# Binding a helical surface of a Butyricimonas sigma-70 factor

How does a small protein cover a patch of leucine and isoleucine while accommodating the charged and polar groups around it? Nonpolar side chains gain from leaving water, but a polar group pays for burial unless it finds a partner. This is the problem posed by our site on an RNA polymerase sigma-70 factor from Butyricimonas.

Every structure and binding verdict here is a computed prediction about the interface, untested by experiment.

Target sequence: MDKSFNKRTSERIDFKRLFDLYYPRLILFAGKYLRDLNDVEDCVLESFSSLWENRKKIENPESVKSYLYSSVRNRCLNMLRHNQLRRIVDIENGMDIMDDTSVELSIIDSELHAMLLQAIRKLPEDARLVLELNTFERLKLHEIAQKMDISLNQVKALKTKALRELKKELGSKFLIISIIIKLL

Starting minibinder, 70 residues: SEKMRAKIAIIYHLALAAQAARKKGKSEEEIREELEKLADKLYEKYKKNGIKKSDVKEIVKETLEKLKEE

Modelled complex:
Amino acid sequence: MDKSFNKRTSERIDFKRLFDLYYPRLILFAGKYLRDLNDVEDCVLESFSSLWENRKKIENPESVKSYLYSSVRNRCLNMLRHNQLRRIVDIENGMDIMDDTSVELSIIDSELHAMLLQAIRKLPEDARLVLELNTFERLKLHEIAQKMDISLNQVKALKTKALRELKKELGSKFLIISIIIKLL
Amino acid sequence: SEKMRAKIAIIYHLALAAQAARKKGKSEEEIREELEKLADKLYEKYKKNGIKKSDVKEIVKETLEKLKEE
């Protein structure tokens, strides 16, 4: 495979893929610091703009992830300092926003949450609805059948299809999600 | 809650470690031993967040059970 081809022709494609992959994660992450959605989006978009401008200095995927999360965090903290909202965020969340452990927990939570949401959005609509009603609304399967005006067997088939497609989409991360559902 | 987030982080790390060990062809007993060692380290890291030893043991057990289903 031609390394020159992959680098030159896919540079804009690679950035779009990075944006699509990280934008929802970074939005959720920034939302842990900022309440105003416009501020959240501004921090995230400015971080992507900075990534683009500095792309020649960043050579591997792990450096991109680290760069984006650090940039967003720093921008959120700067905005909190400017608005003097830092003490309110700390009180409400019980979170030390300067603590490395709290940052790590926030990153993991944001990544898993976004991955789950993206996987759910790719499900067929009826399979997605059954999964959402059963998992988040905690309806029993016969209640879902009544609500959707379909047979119980059709609900069971849709749930099986939803779980199969979710497992396919999440890959190795499906194990993590299944354990979370069981223990929480 | 801070405890809940710590449990999710522990699940994340233990599940990834279990999958990596299985990919290397390690036996179920070898995987369990690796997870128990990692769980001890994660307990020390997150006990300040309300994590108890029973929490990490439960997560190891469930991780091993779910790994068999794959």
């Amino acid at each position: 495979m031609d390394k020159s081809f992959n680098k030159r022709t896919s540079e804009r494609i690679d950035f779009k893929r990075l944006f699509d992959l990280y934008y929802p994660r970074l939005i959720l992450f920034a939302g842990k610091y900022l309440r105003d959605l416009n501020d959240v989006e501004d921090c995230v978009l400015e971080s992507f703009s900075s990534l683009w401008e500095n792309r020649k200095k960043i050579e591997n995927p792990e450096s991109v992830k680290s760069y984006l999360y650090s940039s967003v965090r720093n921008r959120c903290l700067n905005m909190l300092r400017h608005n003097q909202l830092r003490r309110i965020v700390d009180i409400e969340n019980g979170m030390d926003i300067m603590d490395d452990t709290s940052v790590e927990l926030s990153i993991i939570d944001s990544e898993l949450h976004a991955m789950l949401l993206q996987a759910i959005r790719k499900l067929p609509e009826d399979a997605r609805l059954v999964l959402e009603l059963n998992t988040f609304e905690r309806l029993k399967l016969h209640e879902i059948a009544q609500k959707m005006d379909i047979s119980l067997n059709q609900v069971k088939a849709l749930k099986t299809k939803a779980l199969r497609e979710l497992k396919k989409e999440l890959g190795s991360k499906f194990l993590i999600i299944s354990i979370i559902i069981k223990l929480l | 809650s801070e405890k809940m987030r710590a449990k999710i982080a522990i699940i994340y790390h233990l599940a990834l470690a279990a999958q990596a060990a299985r990919k290397k062809g390690k036996s179920e007993e070898e995987i369990r031993e690796e997870l128990e060692k990692l769980a001890d380290k994660l307990y020390e890291k997150y006990k300040k967040n309300g994590i108890k030893k029973s929490d990490v043991k439960e997560i190891v057990k469930e991780t091993l059970e779910k790994l068999k289903e794959e």

The binder has three helices. Helix 1 lays I8, I11 and Y12 against a surface that includes target I108, L112, I176 and I180. Helix 2 meets target T101, E104 and L105, while helix 3 follows target L175, I179 and L183. Each design is built from the incumbent, the best design so far, and compared with it.

## Helices 1 and 3 along the target's C-terminal helix

Predicted affinity for R5E+K7M+Q19N: severely compromised. In the starting binder, R5 grazes target L105, K7 rests on target L184, and Q19 hydrogen-bonds to the backbone of target S172. The variant cannot be placed reliably on the target, so there are no new contacts to tell us which substitution is responsible.

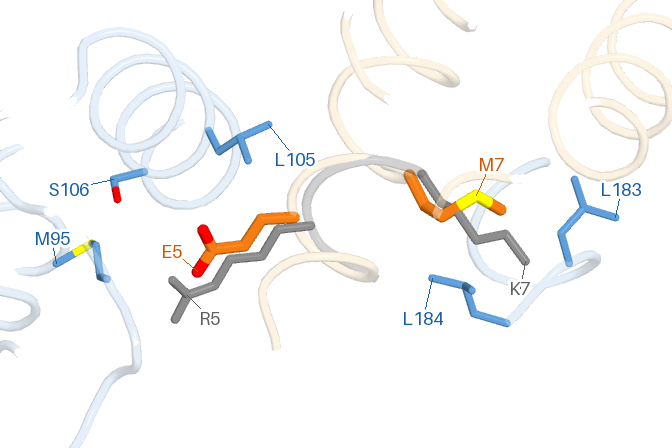
R5E and K7M laid onto the starting pose near target L105 and L184, with old side chains gray, new ones orange and target residues blue. These views use one predicted model apiece and draw its polar contacts as dashes; the description keeps to bonds found in a majority of the models.

With L16E+E62V+E70L, the binder is expected to bind about as well as before. Binder E16 keeps the leucine's contact with target I176 and adds a salt bridge to target K173. Binder V62 covers the same residues as the glutamate, and L70 reaches target F174 as well as L175. Binder K66 meanwhile trades target L175 for K182. The added contacts bring no clear net gain, and the start remains the incumbent.

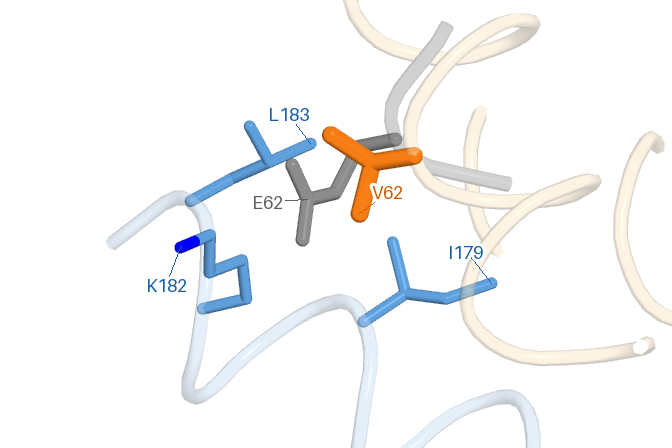
E62V beside target I179, K182 and L183.

The thing to know about R5K+K7R+I8M+K66N is that it weakens the predicted interaction. Binder I8 lies against target I180 and L184, whereas M8 only skims I180. Binder R7 exchanges packing on target L184 for a hydrogen bond to the L183 backbone, and binder N66 gives up target L175 while bonding to S178 and K182. Position 5 stays marginal. The new hydrogen bonds apparently fail to repay the lost nonpolar contact.

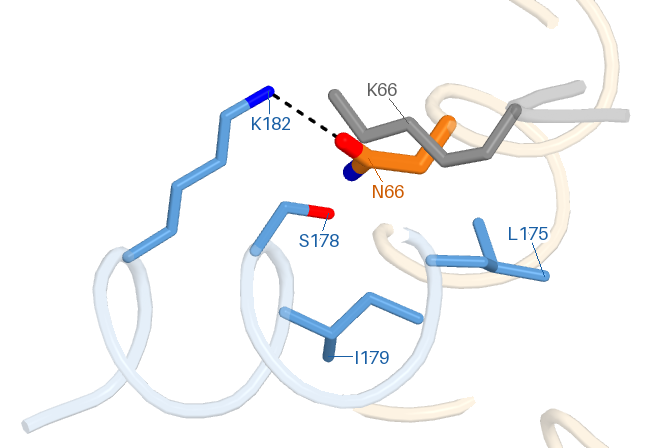
K66N among target L175, S178, I179 and K182.

For Q19N+E62V+E70L, the computed call on binding is unfavorable. Binder V62 and L70 keep their predecessors' partners, but N19, one methylene shorter than glutamine, loses the hydrogen bond to target S172. Helix 1 also sheds packing on target L184. Since E62V+E70L is tolerated alongside L16E, suspicion falls on Q19N, although this comparison does not isolate it.

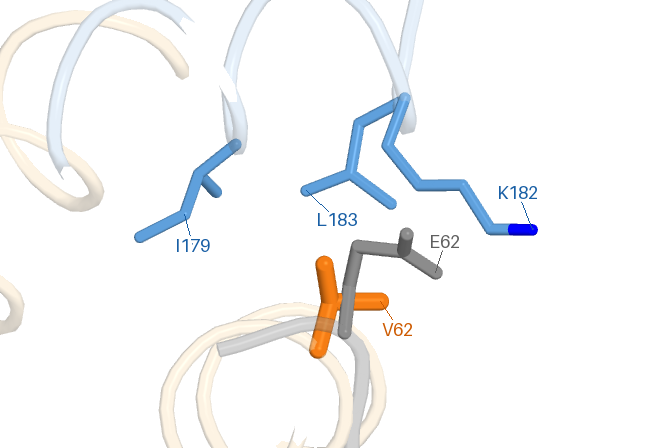
Target I179, K182 and L183 around the E62V substitution.

Modelled affinity for K7R+Y46H+E58D+E62R: greatly reduced. In the incumbent, Y46 lies on target T101 and L105, and the other three residues meet the end of the target's C-terminal helix. No dependable complex emerges. Placing arginine near target K182 could cause repulsion, but that is conjecture, and we keep the starting sequence.

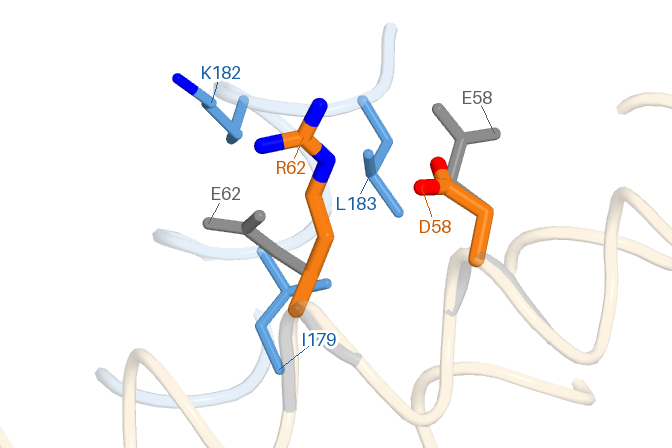
E62R and E58D superimposed on the starting pose beside target I179, K182 and L183.

## The rim around target L105 and the neighboring core

E2M+R5E+N49Y is predicted to make the binder bind far better. Binder E2 has no stable partner, whereas M2 settles on target S102. Binder Y49 turns a glancing contact into packing on target T101 and L105, with a hydrogen bond to D99. Binder E5 goes beyond the arginine's light touch, lying against target L105 and D109 and forming a salt bridge with K32, despite sharing D109's charge.

Tyrosine plausibly suits this rim because its ring covers nonpolar surface while its hydroxyl can satisfy a carboxylate. The credit belongs to the set, however, and all three substitutions pass into the new incumbent.

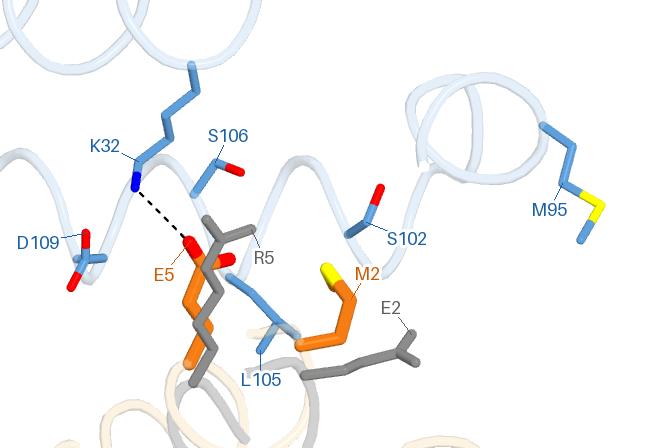
R5E and E2M with target K32, S102, L105 and D109.

The point about I8V+L16I+E58Q is that it leaves the modelled interaction essentially unchanged. The smaller binder V8 retains target I180 but no longer reaches L184. Binder I16 and Q58 preserve the contacts with target I176 and L183, respectively. These positions seem to tolerate conservative changes, though none is carried forward.

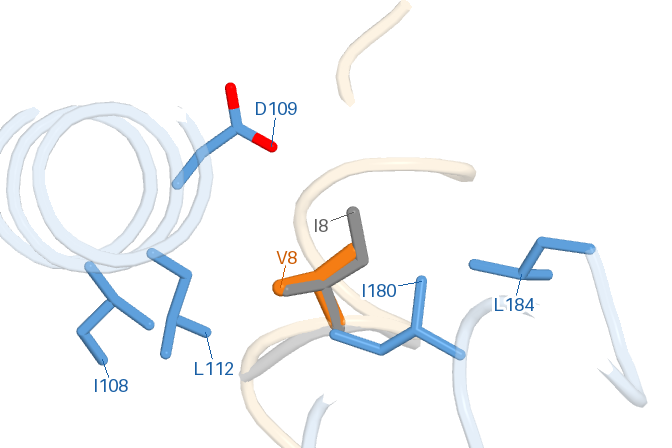
I8V near target L112, I180 and L184.

The verdict on M2R+M4E+E5K+K66F is strongly unfavorable for predicted binding. Binder R2 loses the methionine's hold on target S102, and K5 puts a positive charge near target K32 where there was a salt bridge. Binder E4 leaves target L184 to pair with target R138. Binder F66 adds packing on target L175 and K182, but any benefit seems outweighed by the disruption at the start of helix 1.

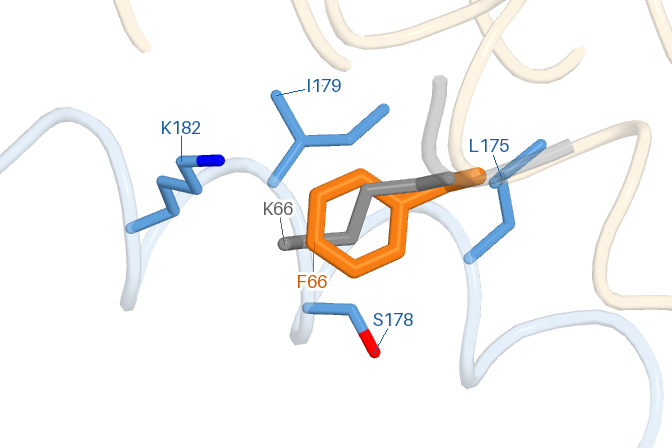
K66F alongside target L175, S178, I179 and K182.

## The binder's tyrosines and the patch around target L175

Expected affinity for Y46F+Y49P+L67F+E70I: sharply diminished. In the incumbent, Y46 and Y49 hydrogen-bond to target E104 and D99, while L67 and E70 lie by target L175. Neither phenylalanine nor proline can supply the missing hydroxyl, and proline also constrains the loop. These are plausible causes only, since the variant has no trustworthy bound arrangement.

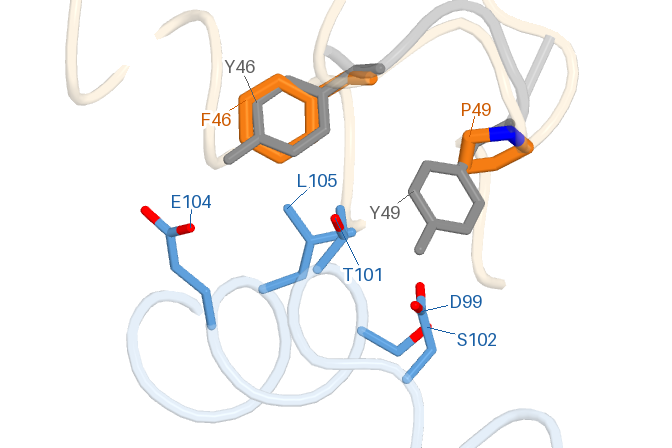
Y46F and Y49P with target D99, T101, E104 and L105.

Applied to the current incumbent, Q19N+E62V+E70L makes the binder bind worse in the prediction. Binder V62 and L70 preserve the existing contacts, while N19 loses the backbone hydrogen bond and merely brushes target S172 and L175. Seeing this in two backgrounds supports the inference that glutamine's reach matters.

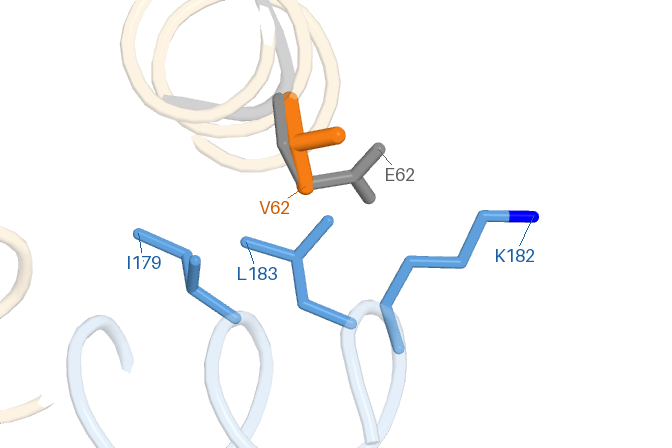
E62V shown with target I179, K182 and L183.

What matters about Y12N+K48Y+L67N is that it weakens the computed interaction. Binder N12 still meets target I108 and I176 but lacks the tyrosine's contact with L112. Binder Y48 forfeits both the lysine's salt bridge to target D99 and its packing on T101. Binder position 67 only grazes target L175 either way. A small amide probably fits the nonpolar core poorly, though the loss at the rim may contribute too.

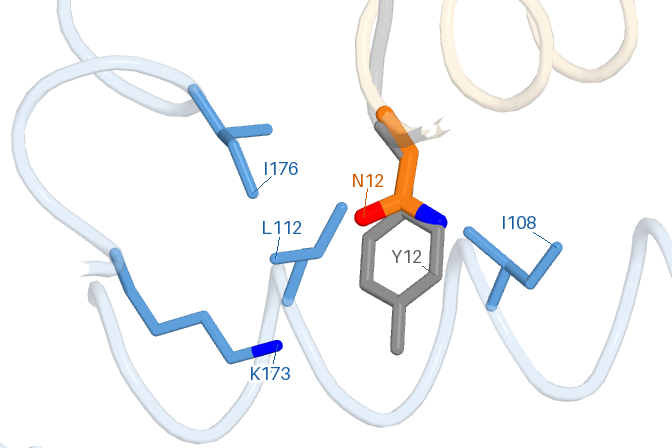
Y12N amid target I108, L112, K173 and I176.

For M4R+A15G+E62A+E70L, the call on predicted binding is favorable. Binder L70 extends the glutamate's contact with target L175 to F174 and K167, and binder R4 rests on target L184 as methionine did. The smaller residues give up contact: binder G15 largely withdraws from target L175 and I176, and A62 retains only target L183.

Elsewhere, binder M2 gains target L105, I8 gains target D109, and Y12 gains target K173. Perhaps trimming lets the helices settle while leucine covers more nonpolar surface. E70L also appears in designs that bring no improvement, so we cannot credit it alone. All four substitutions enter the incumbent.

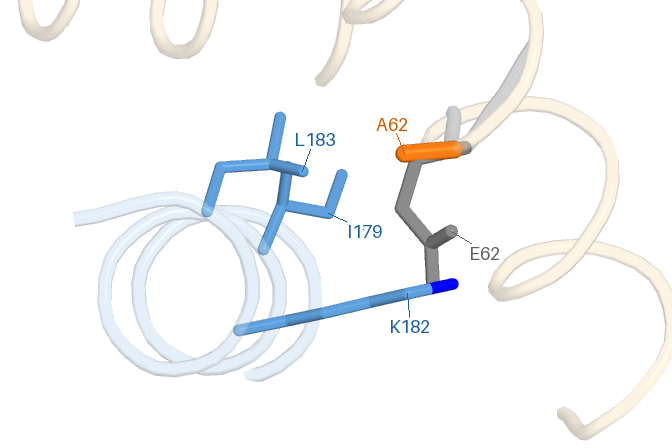
E62A next to target I179, K182 and L183.

## Helices 1 and 2 against target T101 to L112

Computed affinity for M2N+E5D+K45D: compromised. Binder N2 scarcely reaches target S102 and L105, both of which methionine covers. Binder D5 pairs with target K32 but loses its packing on D109 while staying near that negative charge. K45D removes the salt bridge to target E104. Lost packing and charge reversal are both likely costs.

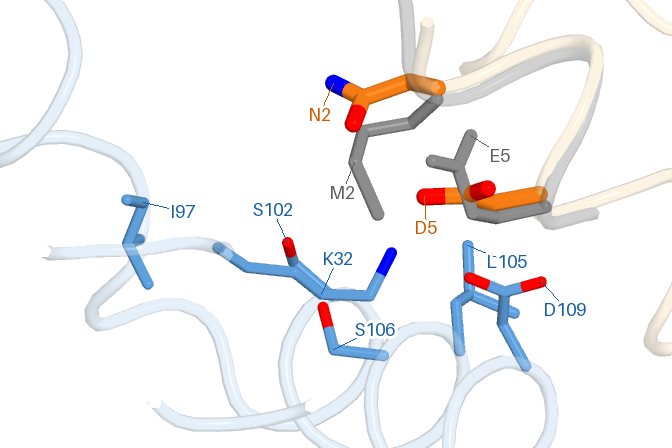
E5D and M2N near target K32, S102, L105 and D109.

With E5I+A6W+Q19T+K48N, the binder is expected to bind much worse. Binder I5 keeps the glutamate's partners and adds target M95, while W6 covers target T101 and L105, where alanine made little contact. However, binder M2 loses its packing, Y12 leaves target L112, and N48 lets go of target T101. Binder T19 also lacks the hydrogen bond to target S172. The added bulk may displace contacts that already serve well.

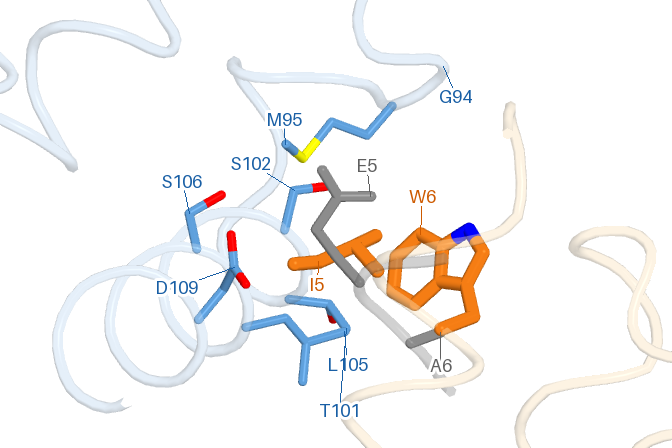
E5I and A6W with target M95, T101, L105 and D109.

The thing to know about R4I+K7G+K45R+L70S is that it greatly weakens the predicted interaction. The incumbent uses R4 and K7 against target L184, K45 against target E104, and L70 against target K167, F174 and L175. Glycine may destabilize helix 1, and serine offers little nonpolar surface, but without a credible pose the cause remains open.

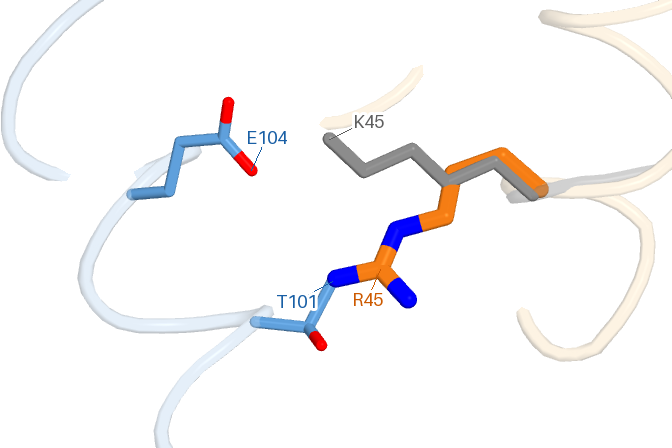
K45R overlaid on the incumbent's pose near target T101 and E104.

The modelled effect of Y12W+Y46S+Y49L on binding is unfavorable. Binder W12 keeps target I108, L112 and K173 but loses I176. Binder S46 has no lasting contact, and L49 only skims target L105, with none of the tyrosine's hydrogen bonds. Binder K45 and K48 lose their partners as well, suggesting that the rim tyrosines help position their neighbors.

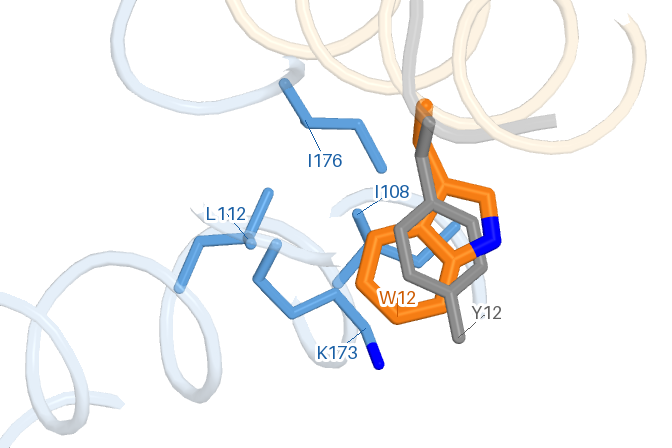
Y12W among target I108, L112, K173 and I176.

## The whole interface

The best design overall combines E2M+R5E+N49Y with M4R+A15G+E62A+E70L. Its interface is modelled with confidence, and it is predicted to bind far better than the start.

Final sequence: SMKREAKIAIIYHLGLAAQAARKKGKSEEEIREELEKLADKLYEKYKKYGIKKSDVKEIVKATLEKLKEL

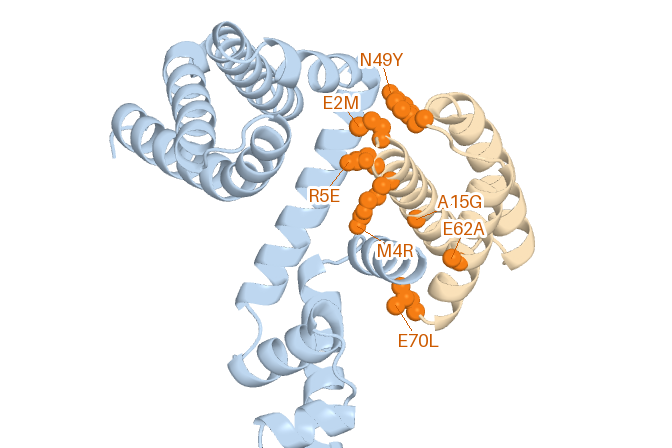
The final complex, with the target pale blue, the binder pale orange and side chains that differ from the start as orange spheres.

The predictions favor a nonpolar core, with binder I8, I11 and Y12 covering target I108, L112, I176, I179 and I180. Beside it, they favor glutamine at binder position 19, long enough to reach the backbone of target S172. Leucine at binder position 70 fits the patch at target F174 and L175, while binder positions 16, 58 and 62 appear more permissive.

At the rim, the predictions favor packing combined with polar pairing: methionine at binder position 2 over target S102 and L105, tyrosines at binder positions 46 and 49 over target T101 and L105, and binder K45 opposite target E104. Glutamate at binder position 5 belongs to the favored set, although its salt bridge to target K32 does not persist in the final model.

Because the substitutions come in groups, the warnings are inferences. The predictions argue against shortening binder Q19, replacing the interface tyrosines, reversing the charge of binder E5 or K45, and adding bulk or hydrogen bonds at the expense of existing nonpolar packing.